Substitution analysis of a minibinder against an ATP-binding protein

The site on this ATP-binding protein posed a mixed chemical problem: a binder had to cover methionine, leucine and threonine side chains on a largely helical surface while accommodating the carboxylates, histidine and arginines around them. Mutants of a 63-residue minibinder were each compared with the parent, meaning the best design up to that point. All structures and all changes in binding were computed, and none was measured.

Target sequence: MTDILASRSYRGLATESAVDAVHNELDSLWGELPLVQDMDQMTFTTAVIESTSNIVKHAEPAGEDPLEISVDLEVRPSQLRARLSAYHAKPPYGSMEPRTPDQDAESGRGLALIQALVTTVTFERQDATNTWVLSRTSQD

Starting design: LKNKFGGPQFLEKGASEDEVIDVMHKWAMHRVRRAEEKGDLKEAEELRKAWKKVKKEWKEIFA

Predicted complex (target, then binder):
């Protein structure tokens, strides 16, 4: 495991303000690490923002507590990683589910697009928290 | 080792090259707009140039 070069984190209500805040964190991250190639910056940024936007647009509260999101970003010499958690949320559906014959193409395309931009996507649900880990591995 | 984005399994996930380009373009231009809103027109122009370079590189990977 190599050393973390930089990290950022955000937590707040799952609203469009969270999407803007995550954009700010990513911009700040790239400003700190200007040697990260533009291709890596843009693919990772796209994956994180699409994931954040999908949570904001589609996540449903599991109960009375407000829906919250956290995004944790880490950069290592050959790895970009994002951990996104939706708190107080029902299990995911739509854009973060595998597509079925009875769903329109848009319902499953969000995960496909994210998986096209990163090396791995993993998902875990514990209690009312959904967590996605996006990892993009660079060879240099 | 390369600027590749996962190779063949990447394409097998159901997203086309054009769909990925369109989404990346959307957020690249969002970064440009945010720089413009802050009045950083030099950064906005640099970001536009970076997008054109990235788009060309992306197409070359899958050409």
């Amino acid at each position: 495991m190599t050393d973390i070069l930089a990290s950022r984190s955000y937590r707040g209500l799952a609203t469009e303000s969270a999407v803007d805040a995550v954009h700010n964190e990513l911009d700040s991250l790239w400003g700190e690490l200007p040697l990260v190639q533009d291709m890596d910056q843009m693919t990772f940024t796209t994956a994180v923002i699409e994931s954040t936007s999908n949570i904001v647009k589609h996540a449903e509260p599991a109960g009375e507590d407000p829906l919250e999101i956290s995004v944790d970003l880490e950069v290592r010499p050959s790895q970009l990683r994002a951990r996104l958690s939706a708190y107080h949320a029902k299990p995911p559906y739509g854009s973060m589910e595998p597509r079925t014959p009875d769903q329109d193409a848009e319902s499953g395309r969000g995960l496909a697009l994210i998986q096209a931009l990163v090396t791995t996507v993993t998902f875990e649900r514990q209690d009312a928290t959904n967590t996605w880990v996006l990892s993009r591995t660079s060879q240099d | 080792l390369k600027n590749k984005f996962g190779g063949p399994q990447f394409l097998e996930k159901g997203a086309s090259e054009d769909e990925v380009i369109d989404v990346m373009h959307k957020w690249a231009m969002h970064r440009v707009r945010r720089a413009e809103e802050k009045g950083d027109l030099k950064e906005a122009e640099e970001l536009r140039k970076a997008w054109k370079k990235v788009k060309k590189e992306w197409k070359e990977i899958f050409a």

In the starting model, the binder's first helix ran from target Arg109, past Leu117 and Thr46, to His23 and Asp27. Its second helix lay against target Asp38, Met39, Met42 and Thr43, and its N-terminal loop reached target Ala112, Leu113, Ala116 and Arg136.

(1) V20W and W51Y replaced binder Val20, which touched target Leu117 from the first helix, and binder Trp51, which touched target Met42 from the second. The mutant ranked far worse and was set aside. It could not be placed reliably on the target, so crowding at position 20 and reduced packing at position 51 remained conjectures.

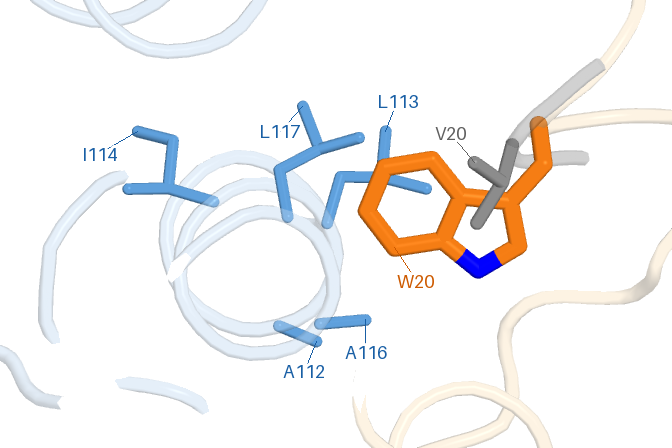
V20W near target Leu113, Ala116 and Leu117, with the old side chain gray, the new one orange and target residues blue. The close-ups each come from a single predicted structure, whose polar contacts are dashed; the text goes by what most predictions agree on, which may be fewer bonds.

(2) V54F enlarged a second-helix valine that rested against target Asp38, Met39 and Met42. The ranking was essentially unchanged, and the parent was kept. In a shifted pose, the phenylalanine still covered both methionines. Some packing was lost elsewhere while binder Lys13 gained contacts around target Ala116, and these changes may have balanced.

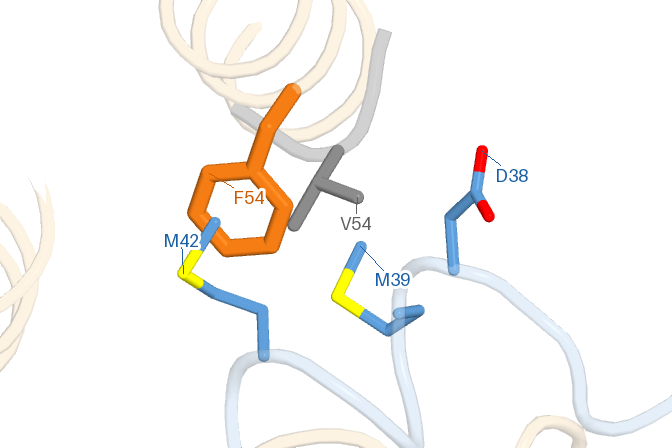
V54F with target Asp38, Met39 and Met42.

(3) F10I altered a loop residue lying on target Ala116, and K26L removed a first-helix lysine paired with target Glu50. This mutant ranked about level with the parent and was not adopted. The isoleucine only grazed target Gln115 and Ala116, and the leucine made no lasting contact, suggesting that neither original interaction was essential.

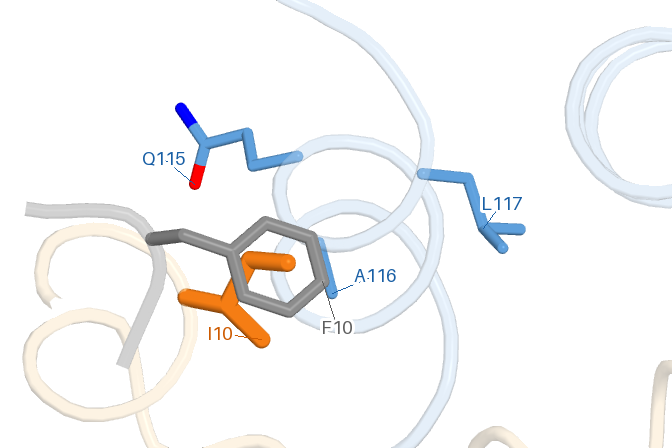
F10I with target Gln115, Ala116 and Leu117.

(4) G7N added a side chain at a loop position that had no stable contact with the target. The modelled interaction became stronger, and the mutant became the parent. The pose shifted, but the asparagine also stayed free of persistent contacts, leaving the gain unexplained.

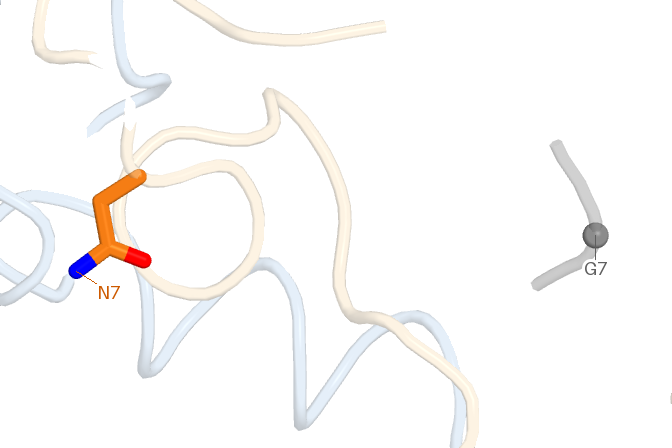
G7N, with the old binder superimposed on the new pose and no target residue near enough to draw.

(5) W27T and H30E changed neighbouring turns of the first helix. Binder Trp27 had touched target His23, Thr46 and Ile49 and hydrogen-bonded to Glu50, while binder His30 had also leaned on target His23. The pair ranked far better, and both substitutions were carried forward. The threonine sat against target Thr45 and Thr46, and the glutamate kept the His23 contact. Binder Ala28 now reached target Met42 and binder Arg34 engaged target Asp20, although binder Arg31 lost its salt bridge to target Asp27. Removing the bulky indole may have let the helix settle more favorably, but neither substitution was tested alone.

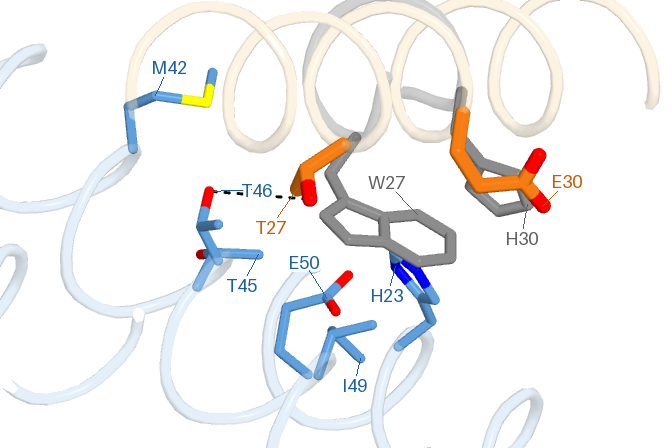
W27T and H30E with target His23, Met42, Thr45, Thr46, Ile49 and Glu50.

(6) R31H replaced a first-helix arginine that now lay along target Met42 and hydrogen-bonded to Gln41. The modelled interaction became much weaker, so the parent stood. The histidine instead bonded to target His23 and touched Thr45, and binder Ala28 also left target Met42. The shorter side chain probably could not maintain the packing around that methionine.

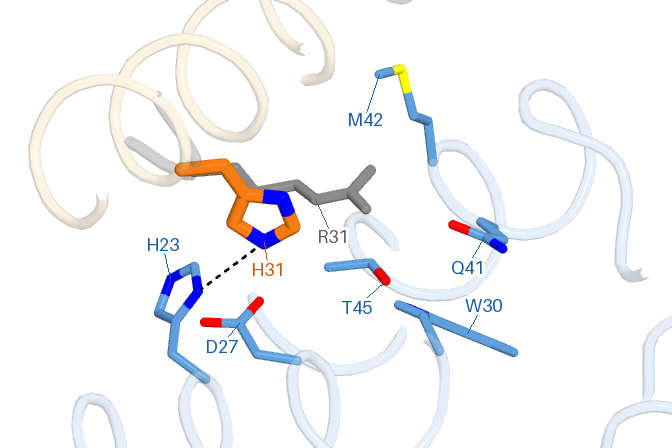
R31H with target His23, Gln41, Met42 and Thr45.

(7) R34E reversed the charge of a first-helix arginine that formed salt bridges with target Asp20 and Asp27, hydrogen-bonded to Asn24 and rested on His23. It came with E57Q, at a second-helix position that grazed target Met39. The mutant ranked far worse and was discarded. The glutamine settled against target Met39, but the new glutamate lay close to target Asp27. Charge repulsion and loss of the arginine's polar network were the likely causes.

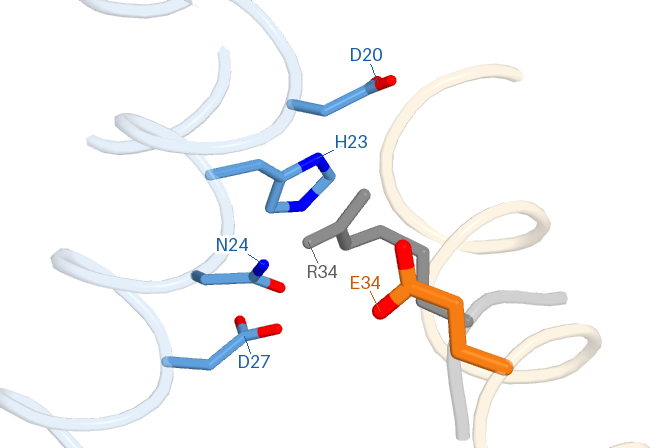
R34E with target Asp20, His23, Asn24 and Asp27.

(8) E19N removed a first-helix salt bridge to target Arg109, and R34V shortened the arginine that spanned target Asp20 and Asp27. A much weaker modelled interaction followed, and neither was kept. The asparagine only brushed target Gly108 and Leu113, and the valine scarcely reached target Asn24 and Asp27. Losing ion pairs at both ends of the helix plausibly accounted for the decline.

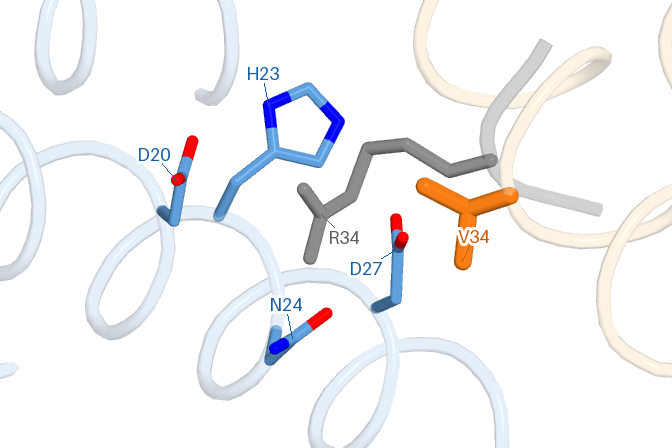
R34V with target Asp20, His23, Asn24 and Asp27.

(9) K13T changed a loop lysine with no regular partner, and W58V shrank a second-helix tryptophan lying on target Met39 and Thr43. The ranking hardly moved, and the parent remained. The threonine met target Gln115 and Ala116, while the valine held only Met39. New loop packing, including that of binder Phe5, may have offset the losses.

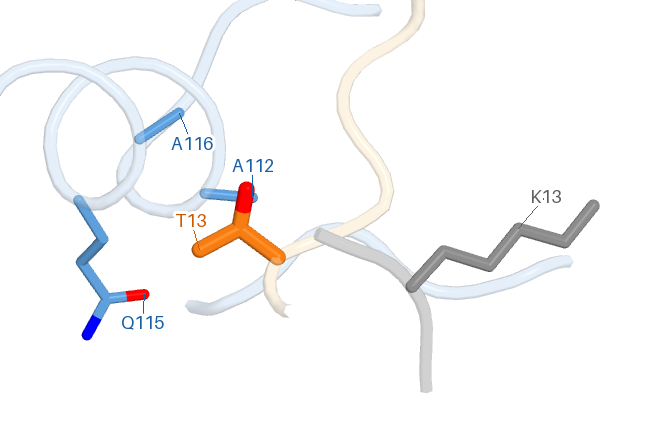
K13T with target Ala112, Gln115 and Ala116, the old binder superimposed on the new pose.

(10) Q9N in the loop and E36R in the first helix altered two residues without sustained target contacts. The modelled interaction stayed about as strong, and the substitutions were not retained. Neither new side chain engaged the target, consistent with positions outside the interface.

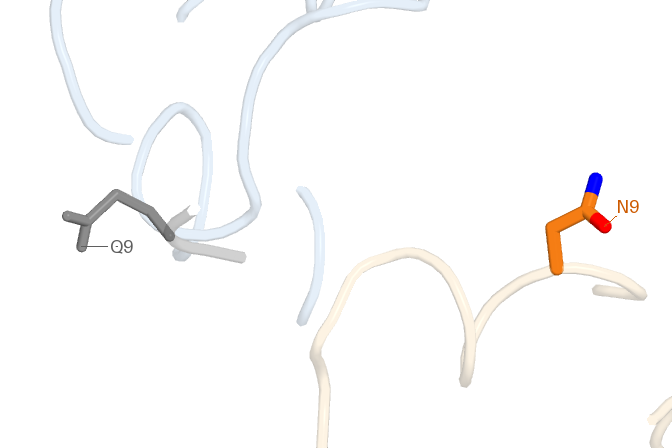
Q9N, with the old binder overlaid on the new pose and no target residue within drawing distance.

(11) R34P replaced the arginine bridging target Asp20 and Asp27, while K53L replaced a second-helix lysine paired with target Asp38. The mutant ranked far worse than the parent, which was kept. Neither new residue held a contact with the target. The lost salt bridges probably contributed, and proline, which lacks a backbone amide hydrogen, may also have disturbed the helix.

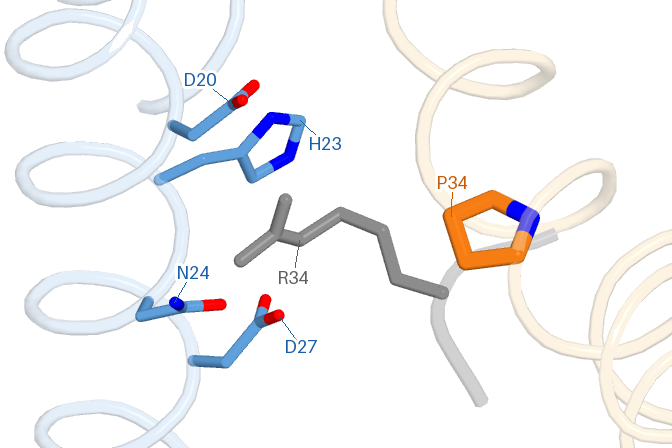
R34P with target Asp20, His23, Asn24 and Asp27.

(12) L11F changed a loop leucine with no stable contact, and A28K lengthened the first-helix alanine facing target Met42. Together they made the modelled interaction much weaker and were dropped. The phenylalanine found no partner. The lysine still touched target Met42, but in the shifted pose binder Trp51 lost that methionine and binder Ala50 lost target Asp38. A long, charged side chain seemed a poor fit at position 28.

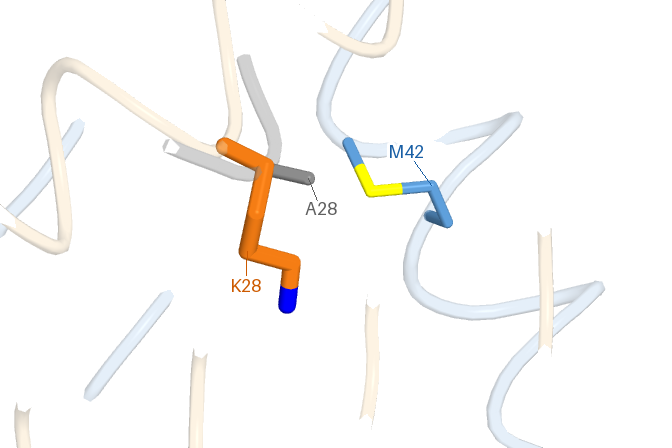
A28K with target Met42.

(13) L11K changed the same loop leucine, and R31M replaced the arginine touching target Gln41 and Met42. This mutant ranked better and became the parent. The lysine made no lasting contact, whereas the methionine preserved the packing against target Met42. Binder Trp58 gained a hydrogen bond to target Thr43 and contact with Leu117, although a few interactions elsewhere lapsed. A long, uncharged side chain plausibly suited target Met42, but its effect was not separated from that of L11K.

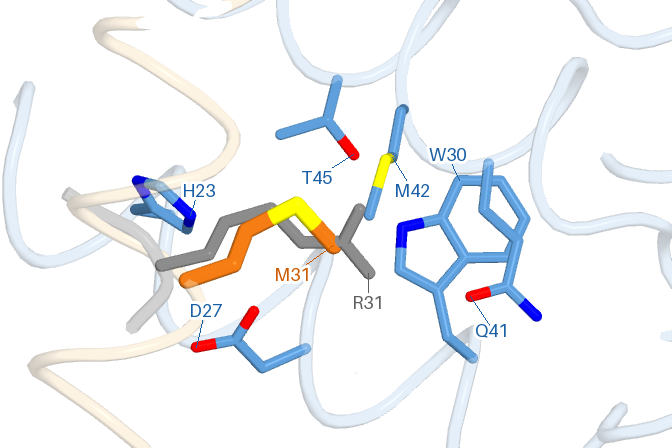
R31M with target His23, Gln41, Met42 and Thr45.

(14) K4R altered a loop lysine with no persistent contact, and V54M replaced the valine on target Asp38, Met39 and Met42. The result ranked worse and was not taken further. The arginine only skimmed the target near Asp40. The new methionine touched target Met39 alone, and binder Trp58 lost both that residue and its hydrogen bond to target Thr43, suggesting disrupted second-helix packing.

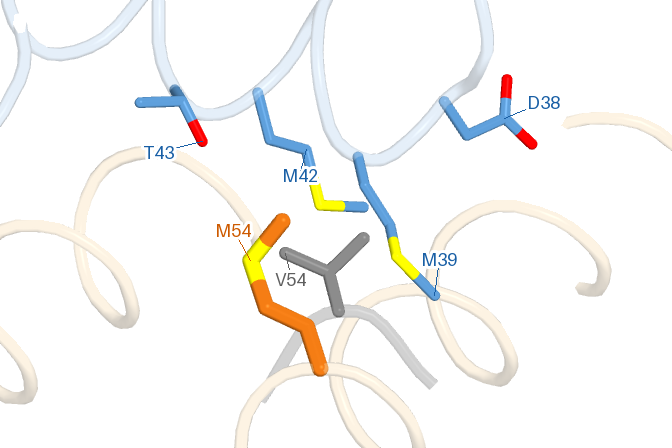
V54M with target Asp38, Met39, Met42 and Thr43.

(15) R34W replaced the arginine contacting target Asp20, His23 and Asn24, and E57R reversed the charge of a residue lying on target Met39. The modelled interaction weakened greatly, leaving the parent in place. The new arginine kept the Met39 contact, while the tryptophan lay against target Asp20 and Asn24 without the former polar bonds. Binder Trp58 also lost target Thr43 and Leu117. Bulk apparently could not stand in for charge pairing at position 34.

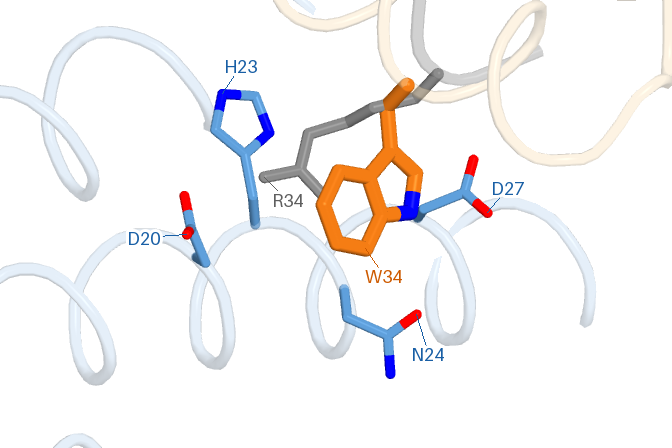
R34W with target Asp20, His23, Asn24 and Asp27.

(16) N7S and M31S placed serines at a loop position grazing target Gln115 and at the first-helix position covering target Met42. The mutant ranked far worse and was set aside. Binder Ser7 had no stable partner, and Ser31 hydrogen-bonded to target His23 instead of touching Met42. R31H had made the same exchange, which pointed to lost Met42 packing as the likelier cause.

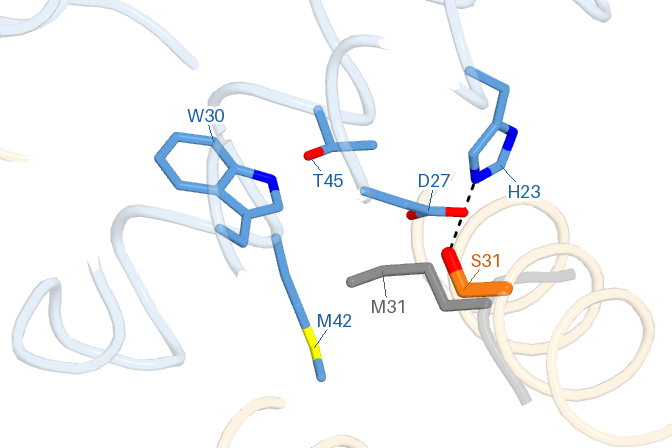
M31S with target His23, Met42 and Thr45.

(17) E19W replaced the glutamate paired with target Arg109, and W51T shrank the tryptophan on target Met42. The modelled interaction was far weaker, and the parent was retained. Binder Trp19 lay against target Arg109 and Leu113 without a salt bridge, while binder Thr51 hardly reached target Met42. Either loss could have been responsible.

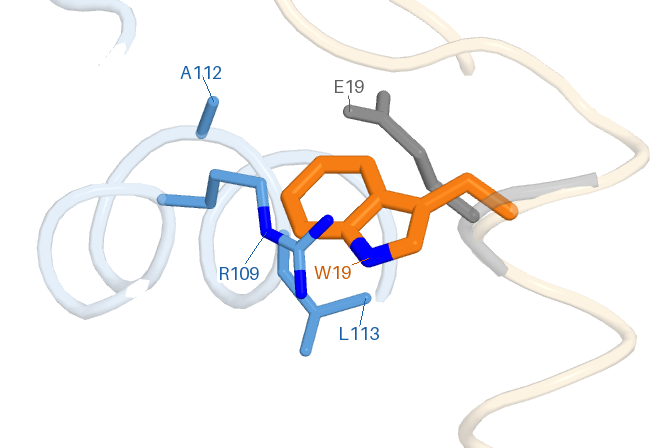
E19W with target Arg109, Ala112 and Leu113.

(18) A15W enlarged a loop alanine touching target Leu113, and V54I extended the valine on target Asp38, Met39 and Met42. This pair ranked far worse and was not kept. The tryptophan rested on target Ala112 and bonded to its backbone, while the isoleucine retained only Met39. Binder Trp58 lost target Thr43 and Leu117, so added bulk at either position may have displaced the second helix.

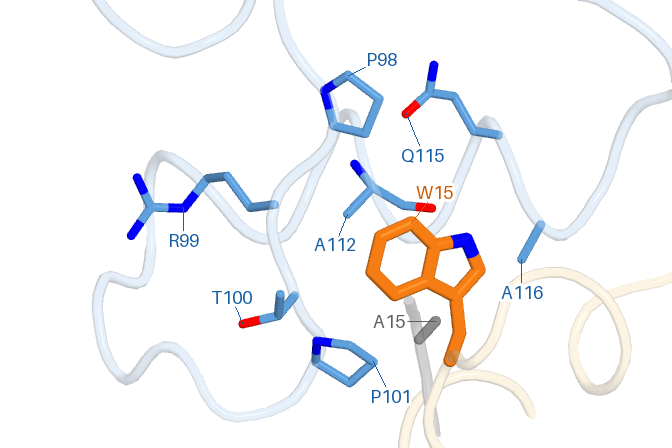
A15W with target Pro101, Ala112, Gln115 and Ala116.

The best design was mutant 13, which carried G7N, L11K, W27T, H30E and R31M. It ranked far better than the starting design, and its interface was predicted with confidence.

Final design: LKNKFGNPQFKEKGASEDEVIDVMHKTAMEMVRRAEEKGDLKEAEELRKAWKKVKKEWKEIFA

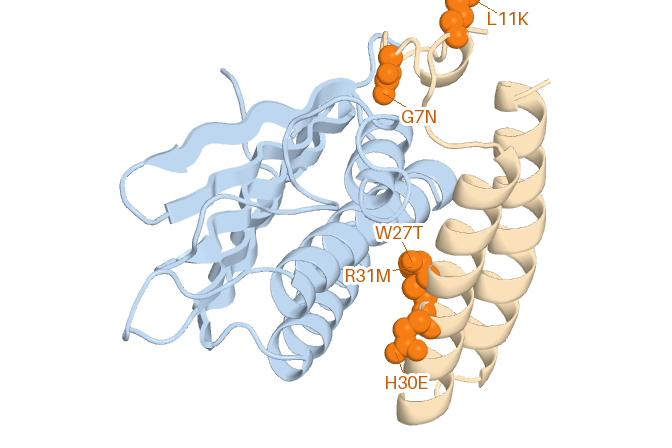
The final complex, with the target pale blue, the binder pale orange and side chains that differ from the start as orange spheres.

Overall, the predictions favored a binder that surrounded target Met42 with nonpolar side chains: Met24, a small Ala28 and a long Met31 from the first helix, with Trp51 and Val54 from the second. Phenylalanine, which kept contact with target Met42, was tolerated at position 54. They also favored binder Thr27 together with Glu30, facing target Thr45, Thr46 and His23, and binder Arg34 beside target Asp20 and Asn24. Every mutant lacking that arginine ranked far worse, although each carried a second substitution. Pairing binder Glu19 with target Arg109 appeared useful on less direct evidence, and binder Asn7 was preferred to glycine for reasons the contacts did not reveal.

The predictions disfavored histidine or serine at binder position 31, and acidic or uncharged replacements at position 34. Mutants with large residues at positions 15, 20 or 28, or smaller ones at position 51, also ranked poorly, though these substitutions were tested only in pairs.